Researcher: The target is the bifunctional oligoribonuclease and PAP phosphatase NrnA.

Target sequence: MISTLNEIMKCIEDNDTIIIHRHVRPDPDAYGSQLGLKYYIQQKFPQKQVFAVGEAESSLSFIGELDNIDDKTYQDALVIVCDTANAPRIDDERYSTGRKLIKIDHHPAVDQYGDINLVNTNASSTSEIIYDLISHFNDEAIVNKDIASVLYLGIVGDTGRFLFNNTSEHTMEIAGKLIGHDIDHNALLNKMMEKDPKMLPFQGYVLQHFELMGDGFCQVKITEDVLEQFGIQPNEASQFVNTIADIKGLKIWVFAVDEGSEIRCRLRSKGQLIINDIAQDFGGGGHPNASGVSVDSWDEFEQLATALRTKLN

Starting minibinder: RDKYEILENPEEMTEEDLKELLKDPDLQDAFEGALLGEDGELNQEKFKQFSAYLSSTEIRKLLGLI

This is the structural model for those sequences.
């Protein structure tokens, strides 16, 4: 890894034009690693032309702007691809038309598409790897508010605000250093966490109307009238299947949504209780602990619920 | 043969398999279970395997976390 970092920096030093890609359908880490690297190189080497390319995601445009460049810019360019495990997912197919290709990623190394590949699967995010690169070259003093802001968002995005198990002591140390660069941490997180106001009242409905039985079975029934009342699409309602998952004593739960032509039932169970056999009996299927069934009526739903509860007796 | 088999073998996932996962509600409902261990906790190794083909945002949407 140390020799790979030195090789990457030599490529950056040797090339006047640098073009940075990331994966299609970008997330905060795709943006944060791509723009963080761009801004770092611009600060370290003000004479270089550095571009970030790809299709913009409107919900992430607050992080920074991407560049629109001509095909001819690639002819003598170093190309660096961030946060992308395999070549088919690289946004903008021109990535292969440059002088040299570098991969920087934290995903499993399933495709070594670069001439140089820096892959650290223990890193929380590619944005963390970009900071490690900066630190390796003793360039912490170059880190300004813009660099720190985008790298921070990338780390926060991929760790679920430090909730997920990919968060290490090193991850938290870097995040602390990034906040120290006078970033508007509250404003950035507020923009990233904005929710459609219709979602919160609907979640309140779910929390108020679950039907918990004494045997550890719980059901939530969402009628068409409820969907219309909250302006919620059926696929949006599915985001709430696990709202009740932490109820003490819960063993099996069903989240049923009336989609008009059918009622889609999402089945869940804990531990050794399997429910996909019941799902198959009703024409559905899935994993032993997470399955789906479509039923034609609320009467058929009650039959499904009765069958599921036999697992609890 | 079984459409759920790709959820147990994410390293073999094609672009066509990914398109089916993102639109087939049966596969989406099974996806969370494919990521669970026997104790019902997220399996970090399987999460990493899927992350080679899906963005972290796409995985979290399929899990109902966002």
């Amino acid at each position: 890894m140390i020799s790979t970092l030195n090789e990457i920096m030599k490529c950056i030093e040797d090339n006047d034009t640098i073009i940075i890609h990331r994966h299609v359908r970008p997330d905060p880490d795709a943006y944060g690693s791509q723009l963080g690297l761009k801004y770092y190189i611009q600060q370290k080497f003000p004479q270089k032309q550095v571009f970030a390319v790809g299709e913009a995601e409107s919900s992430l445009s607050f992080i920074g702007e991407l560049d629109n460049i001509d095909d001819k810019t690639y002819q003598d360019a170093l190309v660096i691809v961030c946060d992308t495990a395999n070549a088919p997912r690289i946004d903008d197919e021109r990535y292969s038309t440059g002088r040299k290709l570098i991969k920087i990623d934290h995903h499993p190394a399933v495709d070594q598409y670069g001439d140089i590949n820096l892959v650290n699967t223990n890193a929380s995010s590619t944005s963390e790897i970009i900071y490690d690169l900066i630190s390796h070259f003793n360039d912490e003093a170059i880190v300004n508010k813009d660099i720190a802001s985008v790298l921070y968002l990338g780390i926060v995005g991929d760790t679920g605000r430090f909730l997920f198990n990919n968060t290490s002591e090193h991850t938290m140390e870097i995040a602390g250093k990034l906040i120290g660069h006078d970033i508007d941490h509250n404003a950035l997180l507020n923009k990233m966490m904005e929710k459609d106001p219709k979602m919160l009242p609907f979640q309140g409905y779910v929390l108020q109307h679950f039907e918990l039985m004494g045997d550890g079975f719980c059901q939530v029934k969402i009628t068409e009238d409820v969907l219309e009342q909250f302006g919620i699409q059926p696929n949006e309602a599915s985001q709430f299947v696990n709202t009740i998952a932490d109820i003490k004593g819960l063993k099996i739960w069903v989240f049923a949504v009336d989609e008009g032509s059918e009622i889609r039932c999402r089945l869940r169970s804990k531990g050794q209780l399997i429910i996909n056999d019941i799902a198959q009996d009703f024409g559905g299927g899935g994993h032993p602990n997470a399955s789906g069934v479509s039923v034609d009526s609320w009467d058929e739903f009650e039959q499904l619920a009765t069958a599921l509860r036999t697992k609890l007796n | 043969r079984d459409k759920y088999e790709i959820l147990e073998n994410p390293e073999e996932m094609t672009e066509e398999d990914l398109k089916e996962l993102l639109k087939d509600p049966d596969l989406q409902d099974a996806f969370e279970g494919a990521l669970l261990g026997e104790d019902g906790e997220l399996n970090q190794e399987k999460f990493k395997q899927f992350s080679a083909y899906l963005s972290s945002t796409e995985i979290r949407k399929l899990l109902g976390l966002i």

Modeller: All structures and outcomes here come from computed predictions, not from measurements.

Researcher: The first step makes Q49K and S51T in the binder. Does it attach better than the start?

Modeller: No, it is predicted to attach less well, so the start remains our reference. Binder Gln49 and Ser51 only graze target Pro108, with Ser51 also near target His107. The variant cannot be placed reliably, so its contacts offer no explanation.

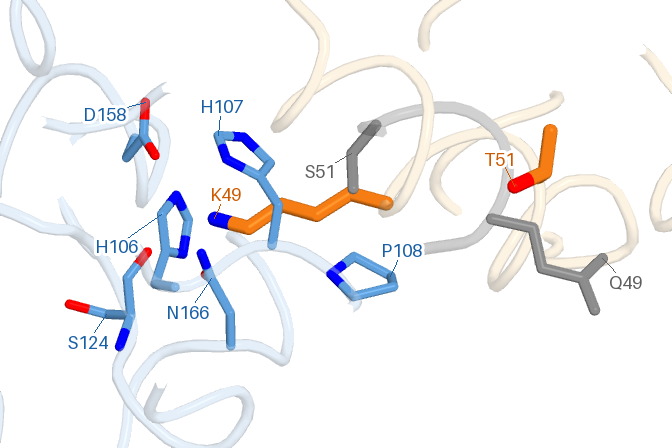
Q49K and S51T overlaid on the reference pose near target His107 and Pro108, with old side chains gray, new ones orange and target residues blue. In every panel, a dashed line is a polar contact in that particular model; the text goes by what most predictions agree on, which may be fewer bonds.

Researcher: What would you expect F47Y with R60Q to do to binding strength?

Modeller: Probably strengthen it greatly, going by the prediction, and this variant becomes the reference. Binder Phe47 has no stable target contact, whereas Tyr47 rests against target Phe164. Binder Gln60 keeps the arginine's packing on that ring, but hydrogen-bonds to the backbone of target Gly157 instead of Asp158. Fuller coverage of the aromatic ring may help, though neither substitution is tested alone.

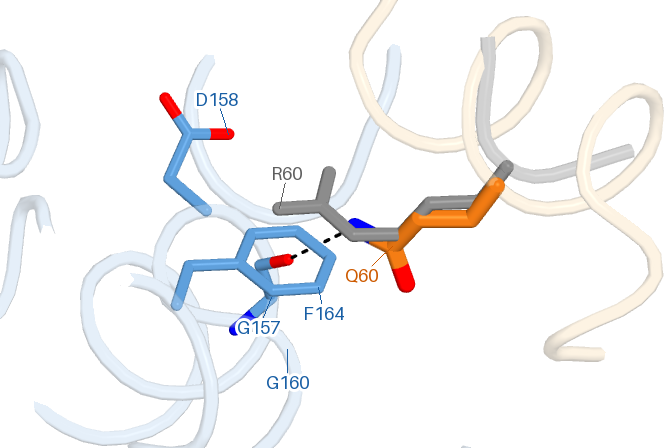
R60Q beside target Gly157, Asp158 and Phe164.

Researcher: Consider L36T with S55W. Does the pair raise, lower or preserve binding?

Modeller: It sharply lowers predicted binding. Binder Ser55, in a loop, sits against target Asp27, while Trp55 only brushes target Arg89. Binder position 36 makes no lasting contact either way. The pose shifts, losing contacts with target Arg268, Phe164 and His107. Tryptophan may be too bulky here, although L36T could also disturb the fold.

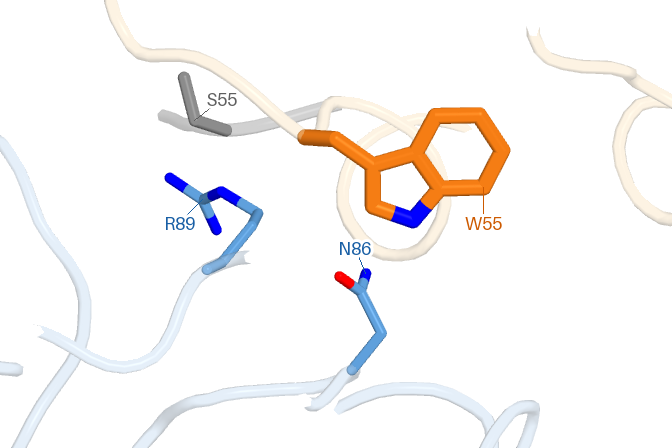
S55W near target Asn86 and Arg89, with the old binder overlaid on the new pose.

Researcher: Summarise the binding consequence of A52N with E58Y.

Modeller: Reduced binding, by prediction. Binder Asn52 keeps alanine's backbone hydrogen bond to target Asn86 and adds contacts with target Ala85 and Arg89. However, binder Glu58 forms a salt bridge with target Arg25, and Tyr58 finds no steady partner. Losing that charge pair plausibly outweighs the gains, which include new hydrogen bonds from binder Tyr47 and Ser51.

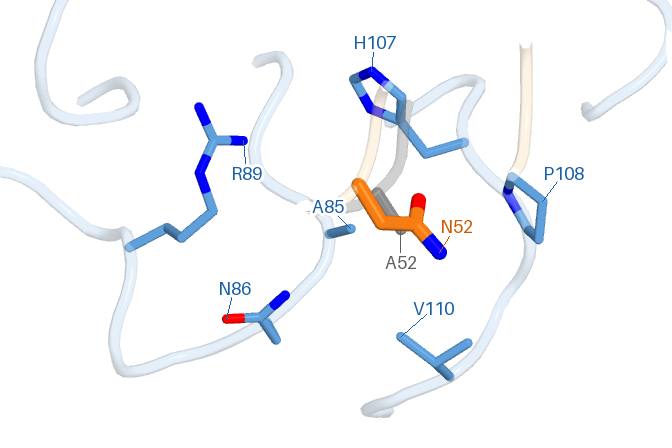
A52N beside target Ala85, Asn86 and Arg89.

Researcher: After A34I and K48R, does the binder attach better?

Modeller: No, it is expected to attach about as before, so the reference stays. Binder position 34 only skims target His287 with either side chain. Binder Arg48 lies against target Pro108 as lysine does, consistent with one long, positive side chain standing in for another.

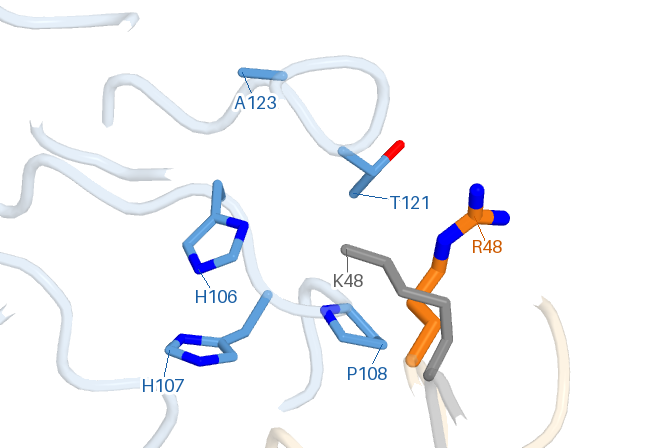
K48R near target Pro108 and Thr121.

Researcher: What should E32Q with L63A do to binding strength, if anything?

Modeller: Probably nothing, according to the prediction, and the pair is not kept. Binder Glu32 hydrogen-bonds to target Asn242 and forms a salt bridge with target Arg268. Gln32 hydrogen-bonds to both, suggesting that a neutral polar group can serve, although new hydrogen bonds from binder Lys48 might be compensating. Binder position 63 hardly reaches target Asn242 in either form.

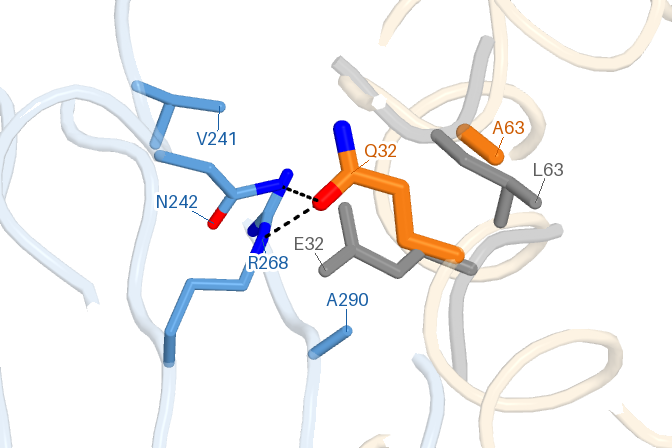
E32Q and L63A with target Asn242 and Arg268.

Researcher: Take Y53D with L63F. Is binding raised, lowered or preserved?

Modeller: Modelled binding is lowered. Binder Tyr53 uses its backbone to hydrogen-bond to target Arg89, while Asp53 bonds to target Arg25 and Asn86 instead. Binder Phe63 stays as marginal as leucine. The new bonds may not repay the cost of taking a charged group out of water, but the effects of the two substitutions cannot be separated.

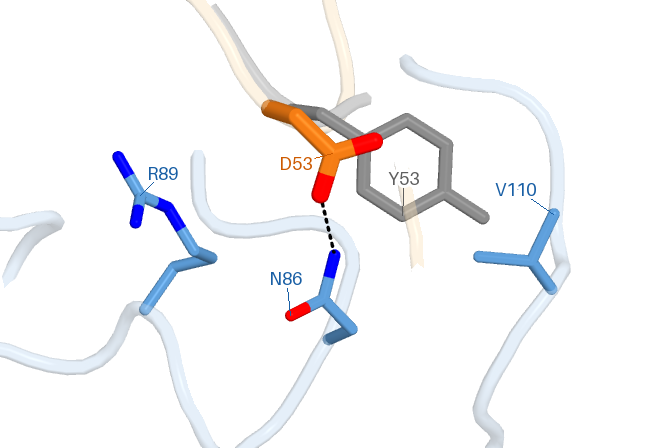
Y53D near target Asn86, Arg89 and Val110.

Researcher: Sum up the effect of Y47R with G64D.

Modeller: Reduced binding is predicted. Binder Arg47 still meets target Phe164, binder Asp64 now leans on target Asn242, and binder Glu15 gains a salt bridge to target Arg89. These contacts do not explain the decline. Tyrosine may suit position 47 better, or the binder's loop may need glycine's flexibility.

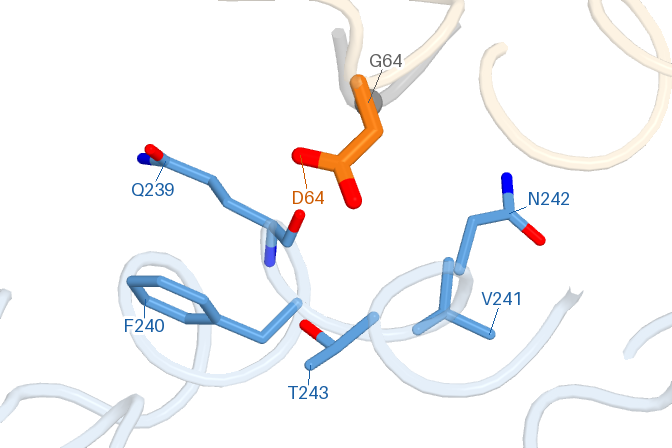
G64D beside target Gln239 and Asn242.

Researcher: Does T57H make the binder attach better?

Modeller: No, the prediction has it attaching less well. Binder Thr57, in the fourth helix, lightly touches target Asp27 and Pro28, and His57 presses against both. More contact is not necessarily favorable: the larger side chain may crowd this spot.

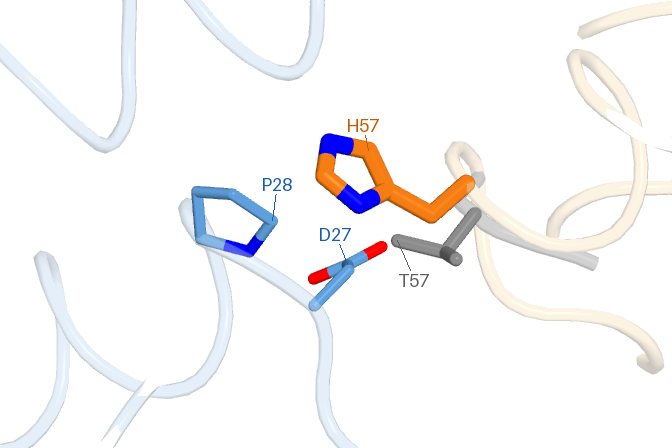
T57H against target Asp27 and Pro28.

Researcher: What would you expect A30G with L36N to do to the strength of binding?

Modeller: Probably nothing, as the computed result is about level with the reference, which stays. Binder position 30, in the second helix, just skirts target Gly286, His287 and Ala290 with or without alanine's methyl group. Binder Asn36, like leucine, has no lasting partner on the target. That a polar residue is tolerated there hints that tryptophan is the larger problem in the L36T and S55W pair, though asparagine and threonine need not behave alike.

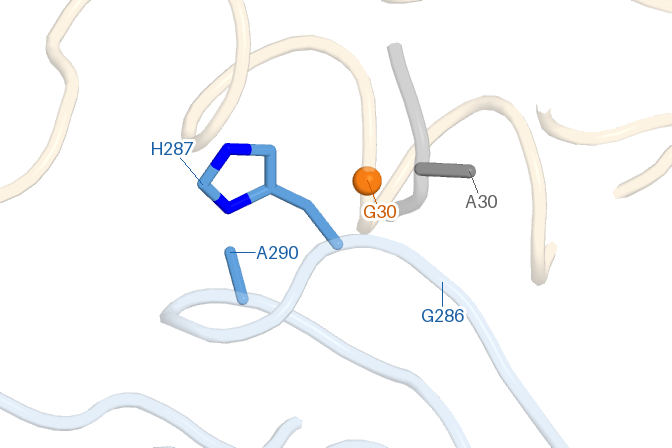
A30G near target Gly286, His287 and Ala290.

Researcher: Consider E8Q with E58K. Does this step raise, lower or preserve binding?

Modeller: It lowers predicted binding by a wide margin. Binder Glu8 only grazes target His287, while binder Glu58 pairs with target Arg25. The variant has no dependable pose, so this is an inference, but lysine would put a positive charge beside that arginine. Both variants that replace Glu58 fare worse, though each carries a second substitution.

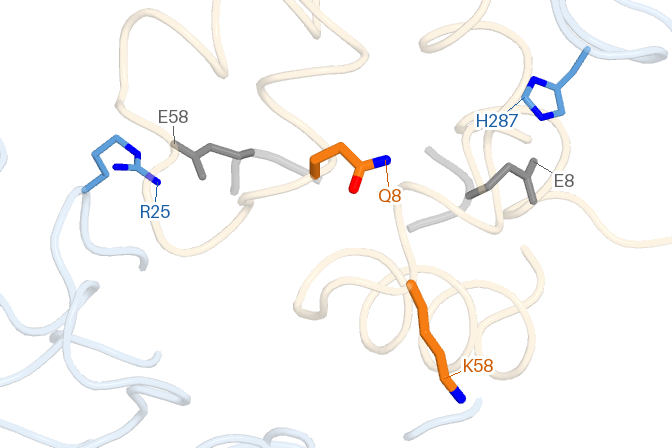
E58K and E8Q overlaid on the reference pose near target Arg25 and His287.

Researcher: Summarise what L18A means for binding to the target.

Modeller: Enhanced binding is predicted, and this variant becomes the reference. Binder Leu18, in the first helix, lies against target Arg25, whereas Ala18 has no persistent contact. Elsewhere, binder Glu15 gains a salt bridge with target Arg89, binder Tyr53 loses its backbone hydrogen bond to that residue, and binder Glu32 stops resting against target Arg268. The gain belongs to this single substitution, but its cause is less certain. Trimming a bulky, nonpolar side chain may let the helix settle better beside these charged target residues.

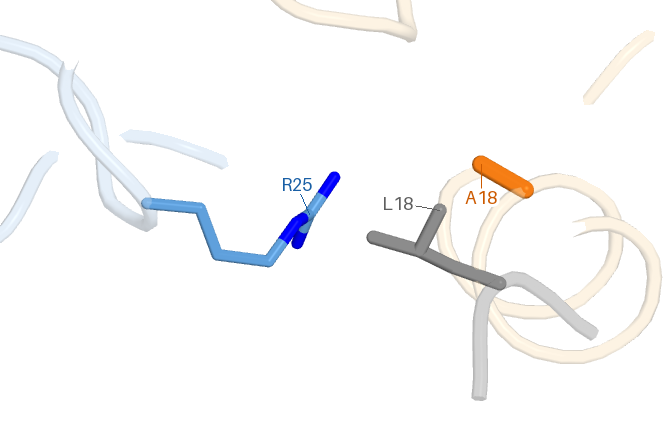
L18A beside target Arg25.

Researcher: After Q44H and L63A, does the binder attach better than before?

Modeller: Yes, it is predicted to attach better, and both substitutions go into the reference. Binder Gln44, in the third helix, touches target Asn165. His44 keeps that contact, adds a hydrogen bond to the same residue's backbone and sits against target Phe164. Binder Ala63 gives up leucine's faint contact with target Asn242. The salt bridge from binder Glu15 is lost, as is the packing of binder Ser56 against target Asp158. Histidine seems the likelier contributor, since L63A brings no gain alongside E32Q, but no variant isolates it.

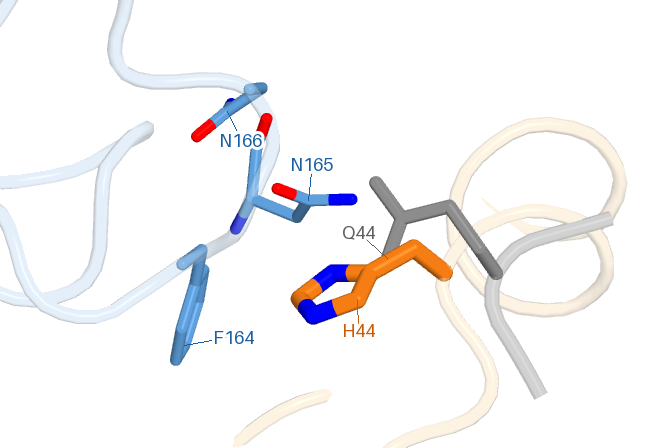
Q44H beside target Phe164, Asn165 and Asn166.

Researcher: What should D29E with S55A do to binding strength, if anything?

Modeller: Probably weaken it severely, according to the prediction. Binder Asp29, in the second helix, forms salt bridges with target Arg264 and Arg266 and fits against target Gly292, while binder Ser55 rests on target Asp27. No reliable pose emerges for the variant, so its contacts are unknown. Glutamate keeps the charge but may be too long for this site. Losing serine could matter as well, since both variants that replace Ser55 fall far behind.

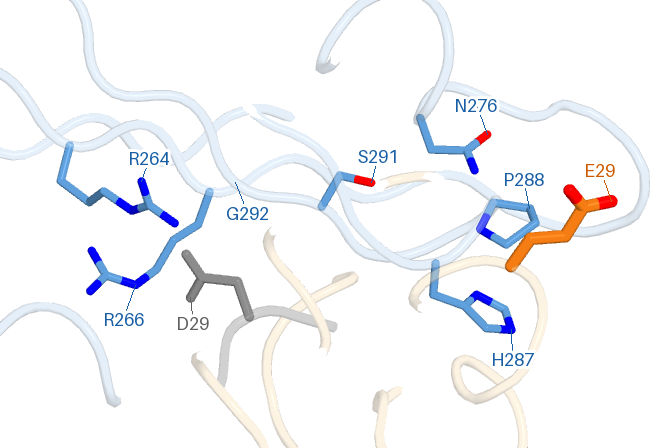
D29E overlaid on the reference pose near target Arg264, Arg266 and Gly292.

Researcher: Take L22M with D26E. Is binding raised, lowered or preserved?

Modeller: Modelled binding is preserved, and the reference is unchanged. Binder Leu22 only brushes target Arg25, and Met22 makes no stable contact. Binder Asp26 forms a salt bridge with target Arg264, whereas Glu26 merely skims that residue and target Gly283 and Gly284. Backbone hydrogen bonds from binder Pro25 and Ala52 also disappear. The contacts do not explain why these losses cost so little, though they suggest that this salt bridge is dispensable.

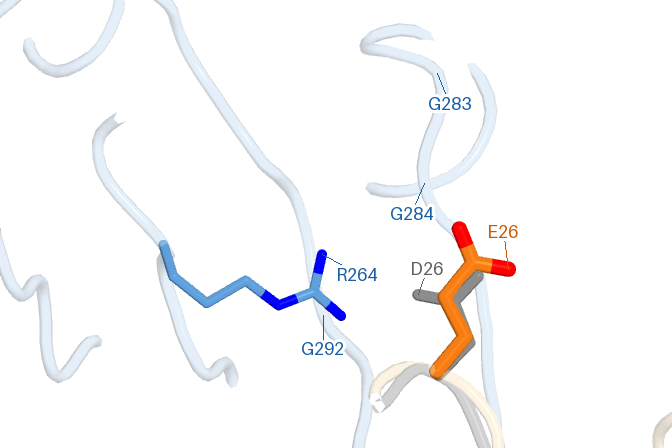
D26E near target Arg264, Gly283 and Gly284.

Researcher: Which design comes out best overall?

Modeller: The one carrying L18A, Q44H, F47Y, R60Q and L63A. It is predicted to bind far better than the start, and its interface is modelled with confidence.

Final sequence: RDKYEILENPEEMTEEDAKELLKDPDLQDAFEGALLGEDGELNHEKYKQFSAYLSSTEIQKLAGLI

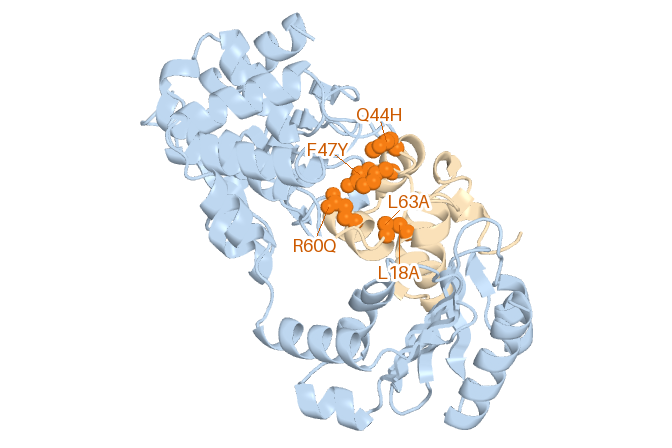
The whole final complex, with the target pale blue, the binder pale orange and the side chains that differ from the start as orange spheres.

Researcher: So what does this target want from a binder?

Modeller: The predictions favor acidic side chains facing its arginines, chiefly binder Asp29 at target Arg264 and Arg266, and binder Glu58 at target Arg25. Binder position 32 reaches target Asn242 and Arg268 with either glutamate or glutamine. Around target Phe164, they favor side chains that can both pack and hydrogen-bond, namely binder His44, Tyr47 and Gln60, supported by nonpolar Leu42 and Leu65. Near target Asp27, the preferred binder residues are small and polar: Ser55, Ser56 and Thr57. Binder position 48 accepts lysine or arginine against target Pro108, and alanine does better than leucine at binder position 18.

They argue against bulky side chains at binder positions 55 and 57, removing or reversing the charge at 58, lengthening Asp29, and putting charges at 47, 53 or 64. Apart from position 57, those warnings rest on paired substitutions, so the blame for each remains an inference.